# Nanobody design review: Cmr5

The target is the CRISPR type III-B/RAMP module-associated protein Cmr5 from Eubacteriales.

Target sequence: MLTSNDEKIRFIHEYFSKHIKNKEKFKYVEDIPFMIRNNGLFNTLMYLRDKGKEESIFVMFSNYYEIISQSDNLLIDIFNMHKELNRDYLIYTHEFYEFACQLKIYFRTI

Starting nanobody, numbered sequentially along the chain: QVQLQESGGGLVQAGGSLRLSCAASGYTLSFYRVGWYRQAPGKEREFVAAIRPAGRTYYADSVKGRFTISRDNAKNTVYLQMNSLKPEDTAVYYCAASFTSDLDTAYWGQGTQVTVSS

Backbone model:
């Protein structure tokens, strides 16, 4: 979509291998694709933000968003896209669903 | 072990120029917010310049118009071009890489000395 799965995997691998020391606190990763599909991207992002500020999945999503969009305002941008019925909301929902699927796969292999 | 490594410091006369480099191995610097910070003896470390993953740049007011931060992804290196140097620019310059704006989780280099004589 906006990036290949190989690009997603490389980013995920670097984030976990360089910045995540305690995998047990990230078990909720396995639920993220389901949450996006059933609760939507914005509500899923709000859930992820509540999990912590440092070494968190929200931070990973935010940094990835900055790379693909050139914005450091993930939650605000997604809220505005959703509120305004902007077609970009669907594009980013698919993009982050695919990212979350790769993250789930990575988490299960480590 | 992976580290950031600064280079390019030295002694230069006022009005001169230097280019600092911050190179990384084992890190993909384009994934990070990378910044330059400086610390003069007896002073607190202060922000100089930063570049974000998407290329947006920020500068302290004291260096705006004189310093330029840039990135070369092929060399995995971030640069600080320092022009019109003044004695008050004398400091140890550090590069830092972080996923967040919070420096508590940043990776820091060892620093490189810049000395500007009058």
């Amino acid at each position: 979509m906006l990036t290949s799965n190989d690009e997603k995997i490389r980013f995920i691998h670097e984030y976990f291998s360089k910045h995540i020391k305690n995998k047990e606190k990230f078990k909720y990763v396995e639920d993220i694709p389901f949450m996006i599909r059933n609760n939507g991207l914005f509500n899923t992002l709000m859930y992820l933000r509540d999990k912590g500020k440092e070494e968190s999945i929200f931070v990973m999503f935010s940094n990835y968003y900055e790379i693909i969009s050139q914005s450091d305002n993930l939650l605000i941008d997604i809220f505005n896209m959703h509120k305004e019925l902007n077609r970009d909301y669907l594009i980013y929902t698919h993009e982050f669903y695919e990212f979350a699927c790769q993250l789930k796969i990575y988490f299960r292999t480590i | 072990q992976v580290q950031l490594q600064e280079s390019g410091g030295g002694l230069v006369q006022a009005g001169g120029s230097l280019r600092l480099s911050c190179a990384a191995s084992g890190y993909t610097l384009s994934f990070y917010r990378v910044g330059w910070y400086r610390q003069a003896p007896g002073k607190e470390r202060e922000f100089v310049a930063a570049i974000r993953p998407a290329g947006r740049t920020y500068y302290a007011d004291s260096v705006k118009g004189r310093f330029t931060i840039s990135r070369d992804n092929a060399k995995n290196t971030v640069y600080l071009q320092m022009n019109s140097l003044k004695p008050e620019d004398t400091a140890v310059y550090y590069c830092a890489a972080s996923f967040t704006s919070d420096l508590d989780t940043a990776y820091w280099g060892q620093g490189t000395q810049v000395t500007v004589s009058s």

All structures and binding outcomes here are predictions from computer-modelled interfaces, not measurements.

## 1. D104→E

D104→E, in the binder's CDR3, left predicted affinity essentially unchanged. The replacement lengthened the side chain and kept its charge, but neither acid made steady contact with the target. The starting design was retained.

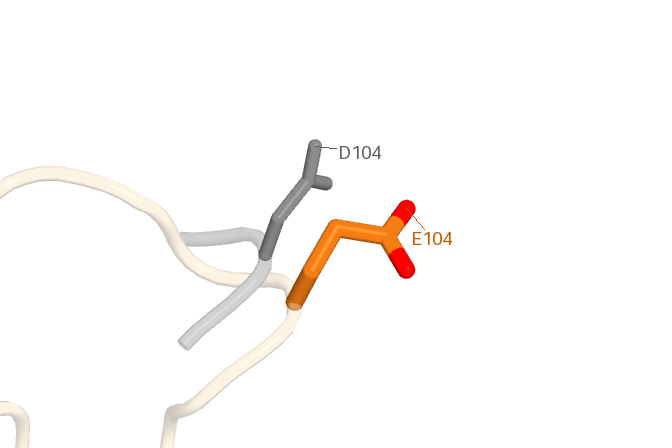
D104→E, with no target residue near enough to draw; close-ups show old side chains in gray, new ones in orange and target residues in blue. Dashes in these pictures mark polar contacts in a single prediction; only those that persist from model to model count as bonds in the text.

## 2. D102→G

With D102→G in CDR3, the binder was predicted to bind about as well as before. Glycine removed a negative charge near target E54, and binder V2 came against target K18. Relieving the apparent repulsion brought no net benefit, and the replacement was dropped.

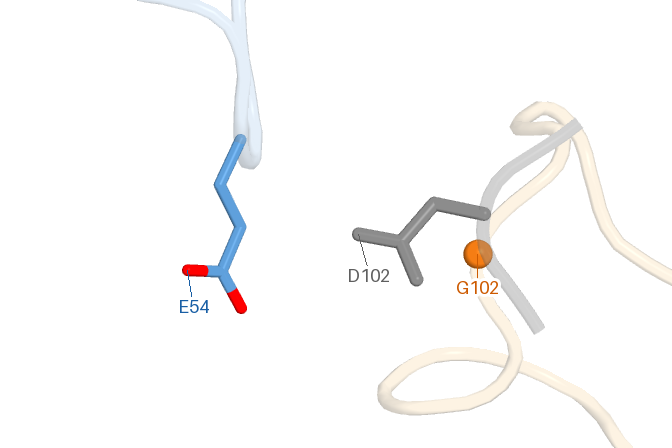
D102→G beside target E54.

## 3. A54→S

A54→S in CDR2 was predicted to bind much more tightly. Alanine had only rested against target Q70. Serine touched target E66, Q70 and S71, hydrogen-bonded to D72 and made a backbone hydrogen bond with E66. A small hydroxyl-bearing side chain probably suits this polar junction of helix and loop. Although binder T28 lost its hydrogen bond to target R10 and binder R52 its packing against E66, this became the best design so far.

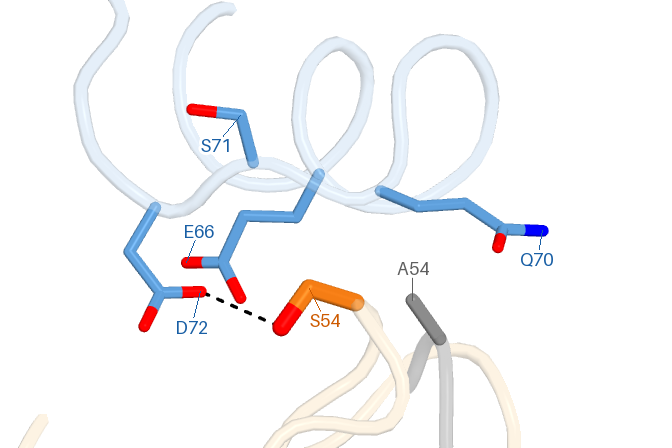
A54→S with target E66, Q70, S71 and D72.

## 4. F31→W/D104→E

The modelled interface deteriorated with F31→W/D104→E. In CDR1, tryptophan lay against the same target residues as phenylalanine, R10, F11, E14 and I67, while binder E104 made no steady contact. Binder R52 and S54 even gained interactions with target E66, so the contacts did not explain the decline. Neither replacement was kept.

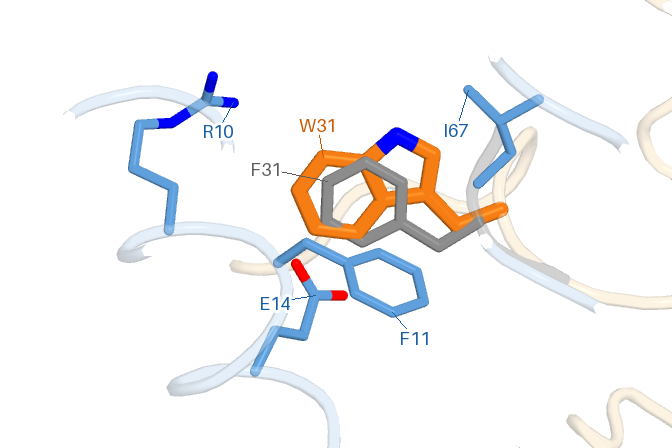
F31→W with target R10, F11, E14 and I67.

## 5. D102→S/A106→P

The CDR3 pair D102→S/A106→P lowered predicted affinity. Serine removed the like-charge pairing with target E54 and only grazed that residue, while binder position 106 had no stable contact before or after. Proline may have constrained the loop unfavorably, but this candidate could not separate the two effects.

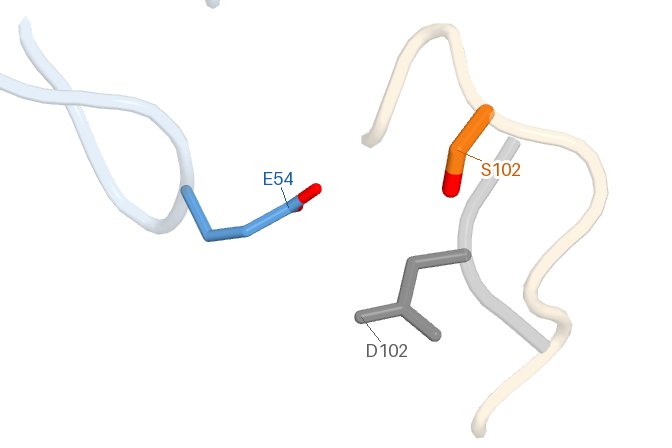
D102→S near target E54, with the old binder laid onto the new pose.

## 6. Y32→P/S54→H

Y32→P/S54→H was predicted to bind far worse than the best design so far. No reliable binding arrangement emerged. Proline removed the CDR1 ring and hydroxyl that had engaged target E14, and histidine put a bulky ring where serine had fitted against target E66, Q70, S71 and D72. Either could have been responsible.

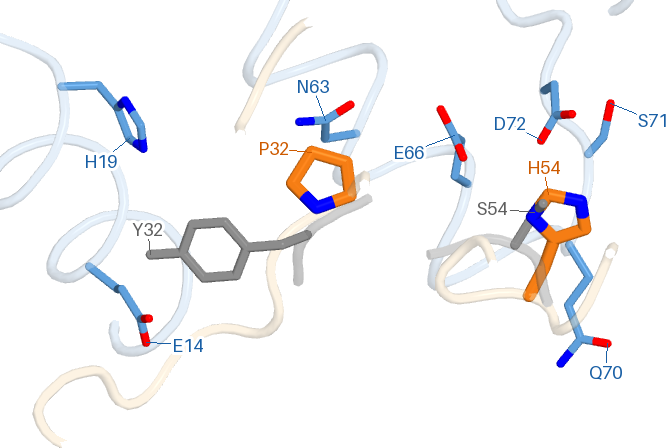
Y32→P/S54→H laid onto the earlier design's pose, with target E14, H19, N63, E66, Q70, S71 and D72.

## 7. Y27→A/D104→E

Predicted affinity was higher with Y27→A/D104→E. The CDR1 tyrosine had leaned on target K18, whereas alanine only brushed target E14. Binder position 104 still had no steady partner, and no new interaction accounted for the gain. The neutral result in candidate 1 points toward Y27→A, but that replacement was not tested alone. Both were carried forward with S54 as the best design so far.

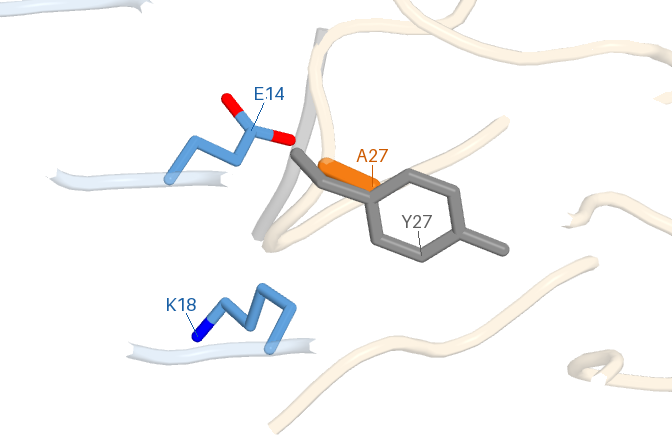
Y27→A with target E14 and K18.

## 8. F31→W/S101→F

F31→W/S101→F was predicted to bind more weakly. Tryptophan kept phenylalanine's target neighbors, and the new CDR3 ring at 101 found no lasting partner. Contacts were gained with target E66 and F11, but binder T28 lost its hydrogen bonds to target E14 and binder V2 left target K18. The added bulk may have shifted CDR1 away from a favorable position.

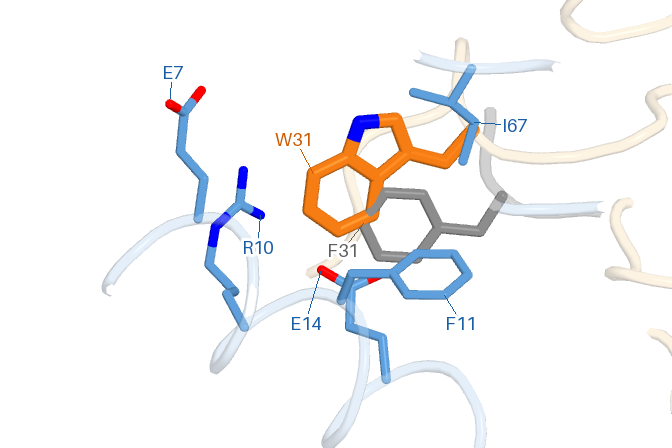
F31→W with target E7, R10, F11, E14 and I67.

## 9. Y32→F/F99→Y

The modelled interface deteriorated sharply with Y32→F/F99→Y, and the binder could not be placed with confidence. Y32→F removed the hydroxyl able to hydrogen-bond with target E14. F99→Y added one to a CDR3 ring nestled against target E14, Y15 and H19, where it may not have fitted. Both changes were chemically modest, and their effects were not separated.

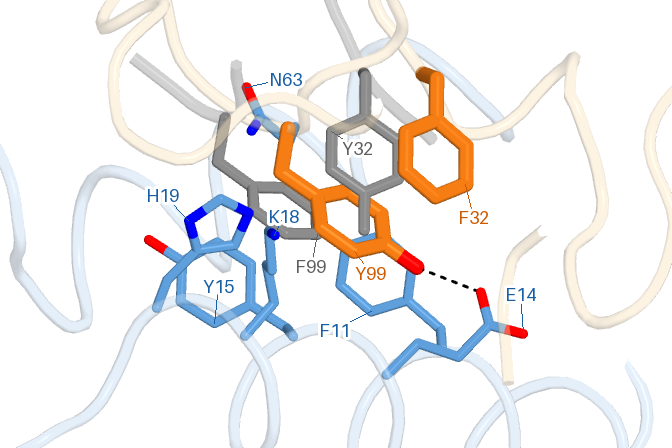
Y32→F/F99→Y with target F11, E14, Y15, K18, H19 and N63.

## 10. F31→W/D102→S

F31→W/D102→S gave much lower predicted affinity. Tryptophan again covered target R10, F11, E14 and I67. Binder D102 had no steady contact in the best design so far, so there was no evident repulsion to relieve, and serine merely skimmed target E54. These contacts left the large drop unexplained.

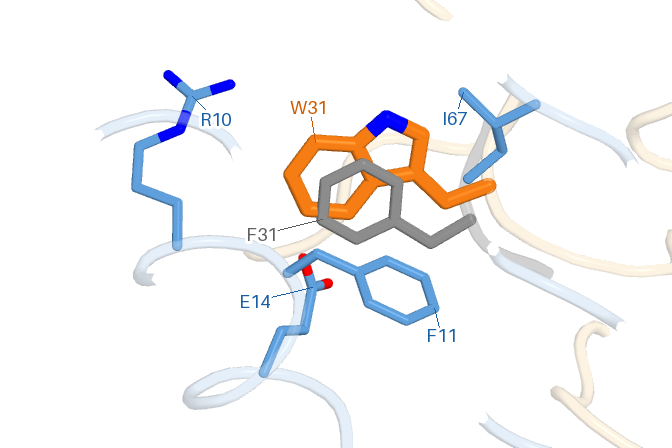
F31→W against target R10, F11, E14 and I67.

## 11. S101→F

S101→F alone was predicted to bind worse. Neither side chain engaged the target steadily, but the interface rearranged. Binder R52 and S54 gained contacts with target E66, and binder F99 traded target H19 for F11. Binder Y58 lost its hydrogen bond to target D72, and binder V2 lost target K18. The ring seems to have disturbed the fit without contributing contacts of its own.

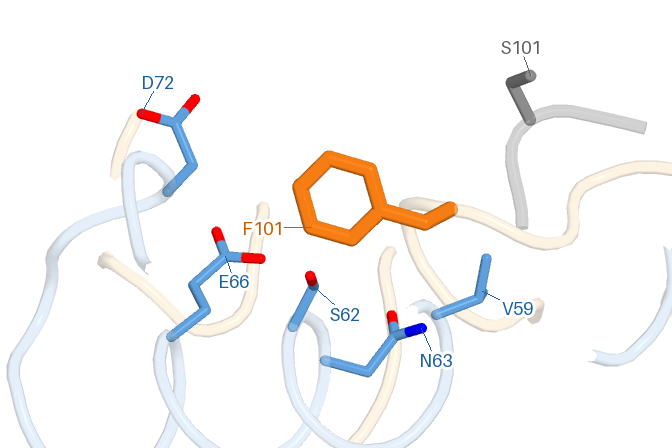
S101→F with target V59, S62, N63, E66 and D72, the old binder laid onto the new pose.

## 12. F31→R/P53→K

F31→R/P53→K was predicted to bind much more weakly, and its placement on the target was uncertain. Arginine replaced the ring lying against hydrophobic target F11 and I67, plausibly bringing a positive charge close to target R10. Lysine replaced the rigid CDR2 proline resting on target E66. Nearby target acids were evidently not enough to make this pair of basic residues favorable.

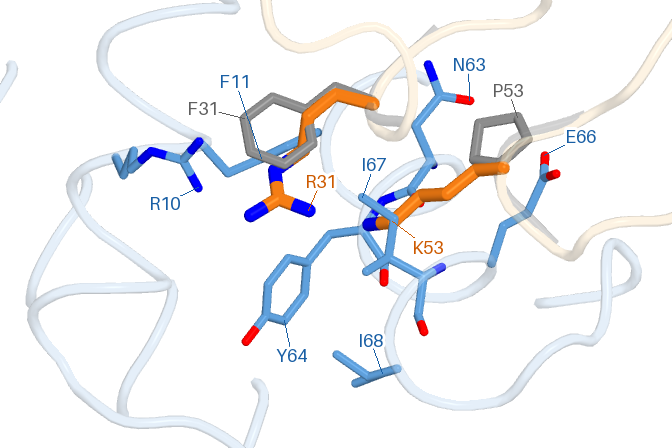
F31→R/P53→K laid onto the earlier design's pose, with target R10, F11, N63, Y64, E66, I67 and I68.

## 13. F31→W

On its own, F31→W lowered predicted affinity greatly. The larger ring reached no new target residues, and binder T28 lost a hydrogen bond to target E14, although binder T100 and T105 gained contact with target H19. With the replacement isolated, the likeliest reading is that this site accommodates phenylalanine better than tryptophan. The penalties did not simply add, since combining it with S101→F in candidate 8 had cost less.

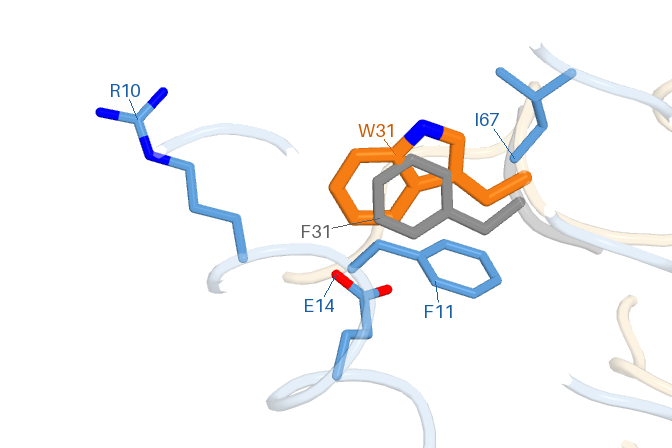
F31→W among target R10, F11, E14 and I67.

## 14. T28→D/T100→G

T28→D/T100→G was predicted to bind far worse. In CDR1, aspartate kept the backbone hydrogen bond to target E14 but lost the side-chain one, placing an acid beside an acid. In CDR3, glycine exchanged faint contact with target H19 and V59 for faint contact with N63. New packing against target H19, E66 and I67 did not compensate. Repulsion at binder position 28 is plausible, though extra loop flexibility from glycine could also have mattered.

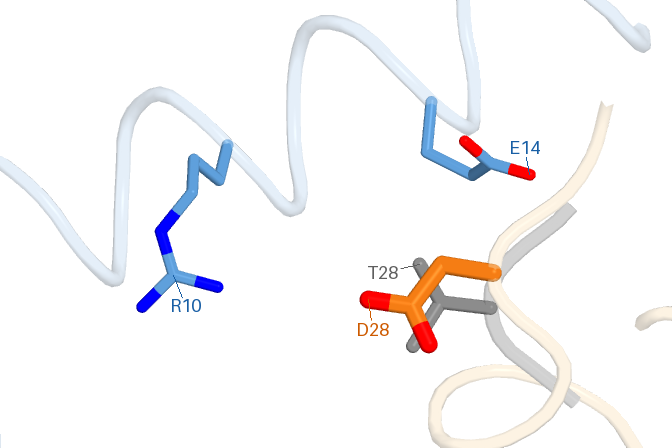
T28→D with target R10 and E14.

## 15. F31→W/F99→S

Predicted affinity fell steeply with F31→W/F99→S, and the model found no dependable pose. Serine removed the ring that had lain against target E14, Y15 and H19, probably leaving that surface poorly covered. Because F31→W was already very costly alone, the share due to F99→S remained unknown.

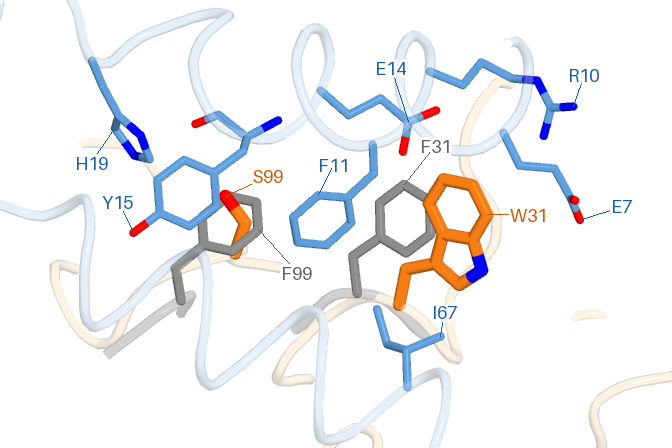
F31→W/F99→S with target E7, R10, F11, E14, Y15, H19 and I67.

## 16. L103→V

The modelled interface deteriorated with L103→V in CDR3. Neither residue touched the target consistently, yet binder Y107 lost both its packing against target K18 and its hydrogen bond to that residue's backbone. The shorter, beta-branched valine may have altered the loop shape that positions Y107.

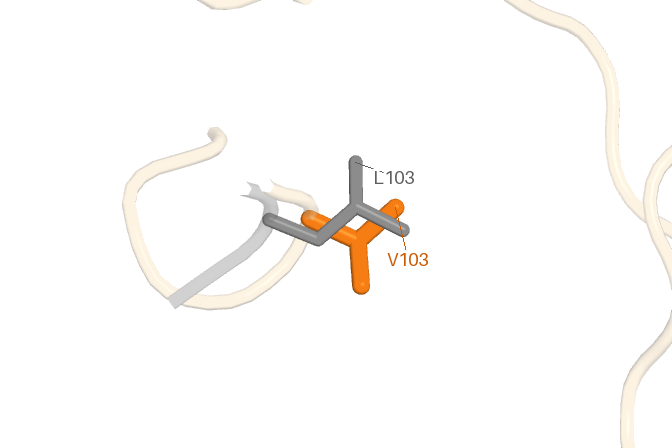
L103→V, with no target residue near enough to draw.

## 17. A106→P

A106→P alone was predicted to bind much worse. Position 106 still made no steady contact, but neighboring binder Y107 lost its hydrogen bond to the backbone of target K18. Binder L103 reached target E54 and binder E104 hydrogen-bonded to target H19, suggesting that proline had reshaped CDR3 unfavorably. It may also have contributed to the milder decline in candidate 5.

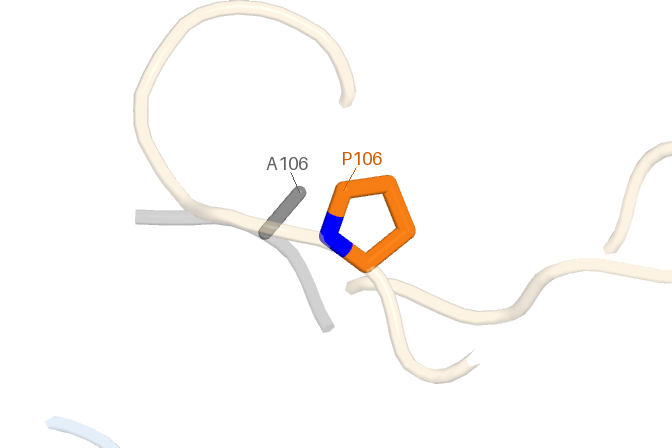
A106→P, with no target residue close enough to show.

## The final design and what the target favors

Candidate 7 was the best overall. It carried Y27→A/A54→S/D104→E and was predicted to bind much more tightly than the starting nanobody, with a confidently modelled interface.

Final sequence: QVQLQESGGGLVQAGGSLRLSCAASGATLSFYRVGWYRQAPGKEREFVAAIRPSGRTYYADSVKGRFTISRDNAKNTVYLQMNSLKPEDTAVYYCAASFTSDLETAYWGQGTQVTVSS

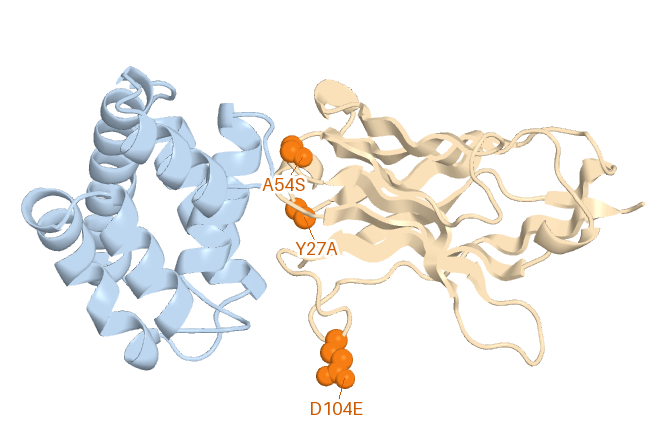
The final complex, with the target in pale blue, the binder in pale orange and side chains that differ from the start as orange spheres.

The predictions favored a small polar residue at binder position 54, where serine met target E66, Q70 and S71 and gave the only gain traced to a single replacement. Around it, binder P53 rested on target E66, R52 formed salt bridges with E66 and D72, and R56 and Y58 engaged D72 through a salt bridge and a hydrogen bond, respectively.

On the target's helices, the predictions favored phenylalanine at binder position 31, against R10, F11, E14 and I67. The best design also had hydroxyl-bearing T28 and Y32 bonded to target E14, and F99 against target E14, Y15 and H19, with a backbone hydrogen bond to N63. Those three binder residues were only replaced in pairs, so their individual requirements are less certain. Binder V2 and Y107 held target K18, and alanine at binder position 27 was favored in combination with E104.

The predictions argued against tryptophan at binder position 31, phenylalanine at 101, valine at 103 and proline at 106, while removing the acid at 102 offered no advantage. CDR3 residues without target contacts of their own still mattered, probably because they shape the loop that presents F99 and Y107.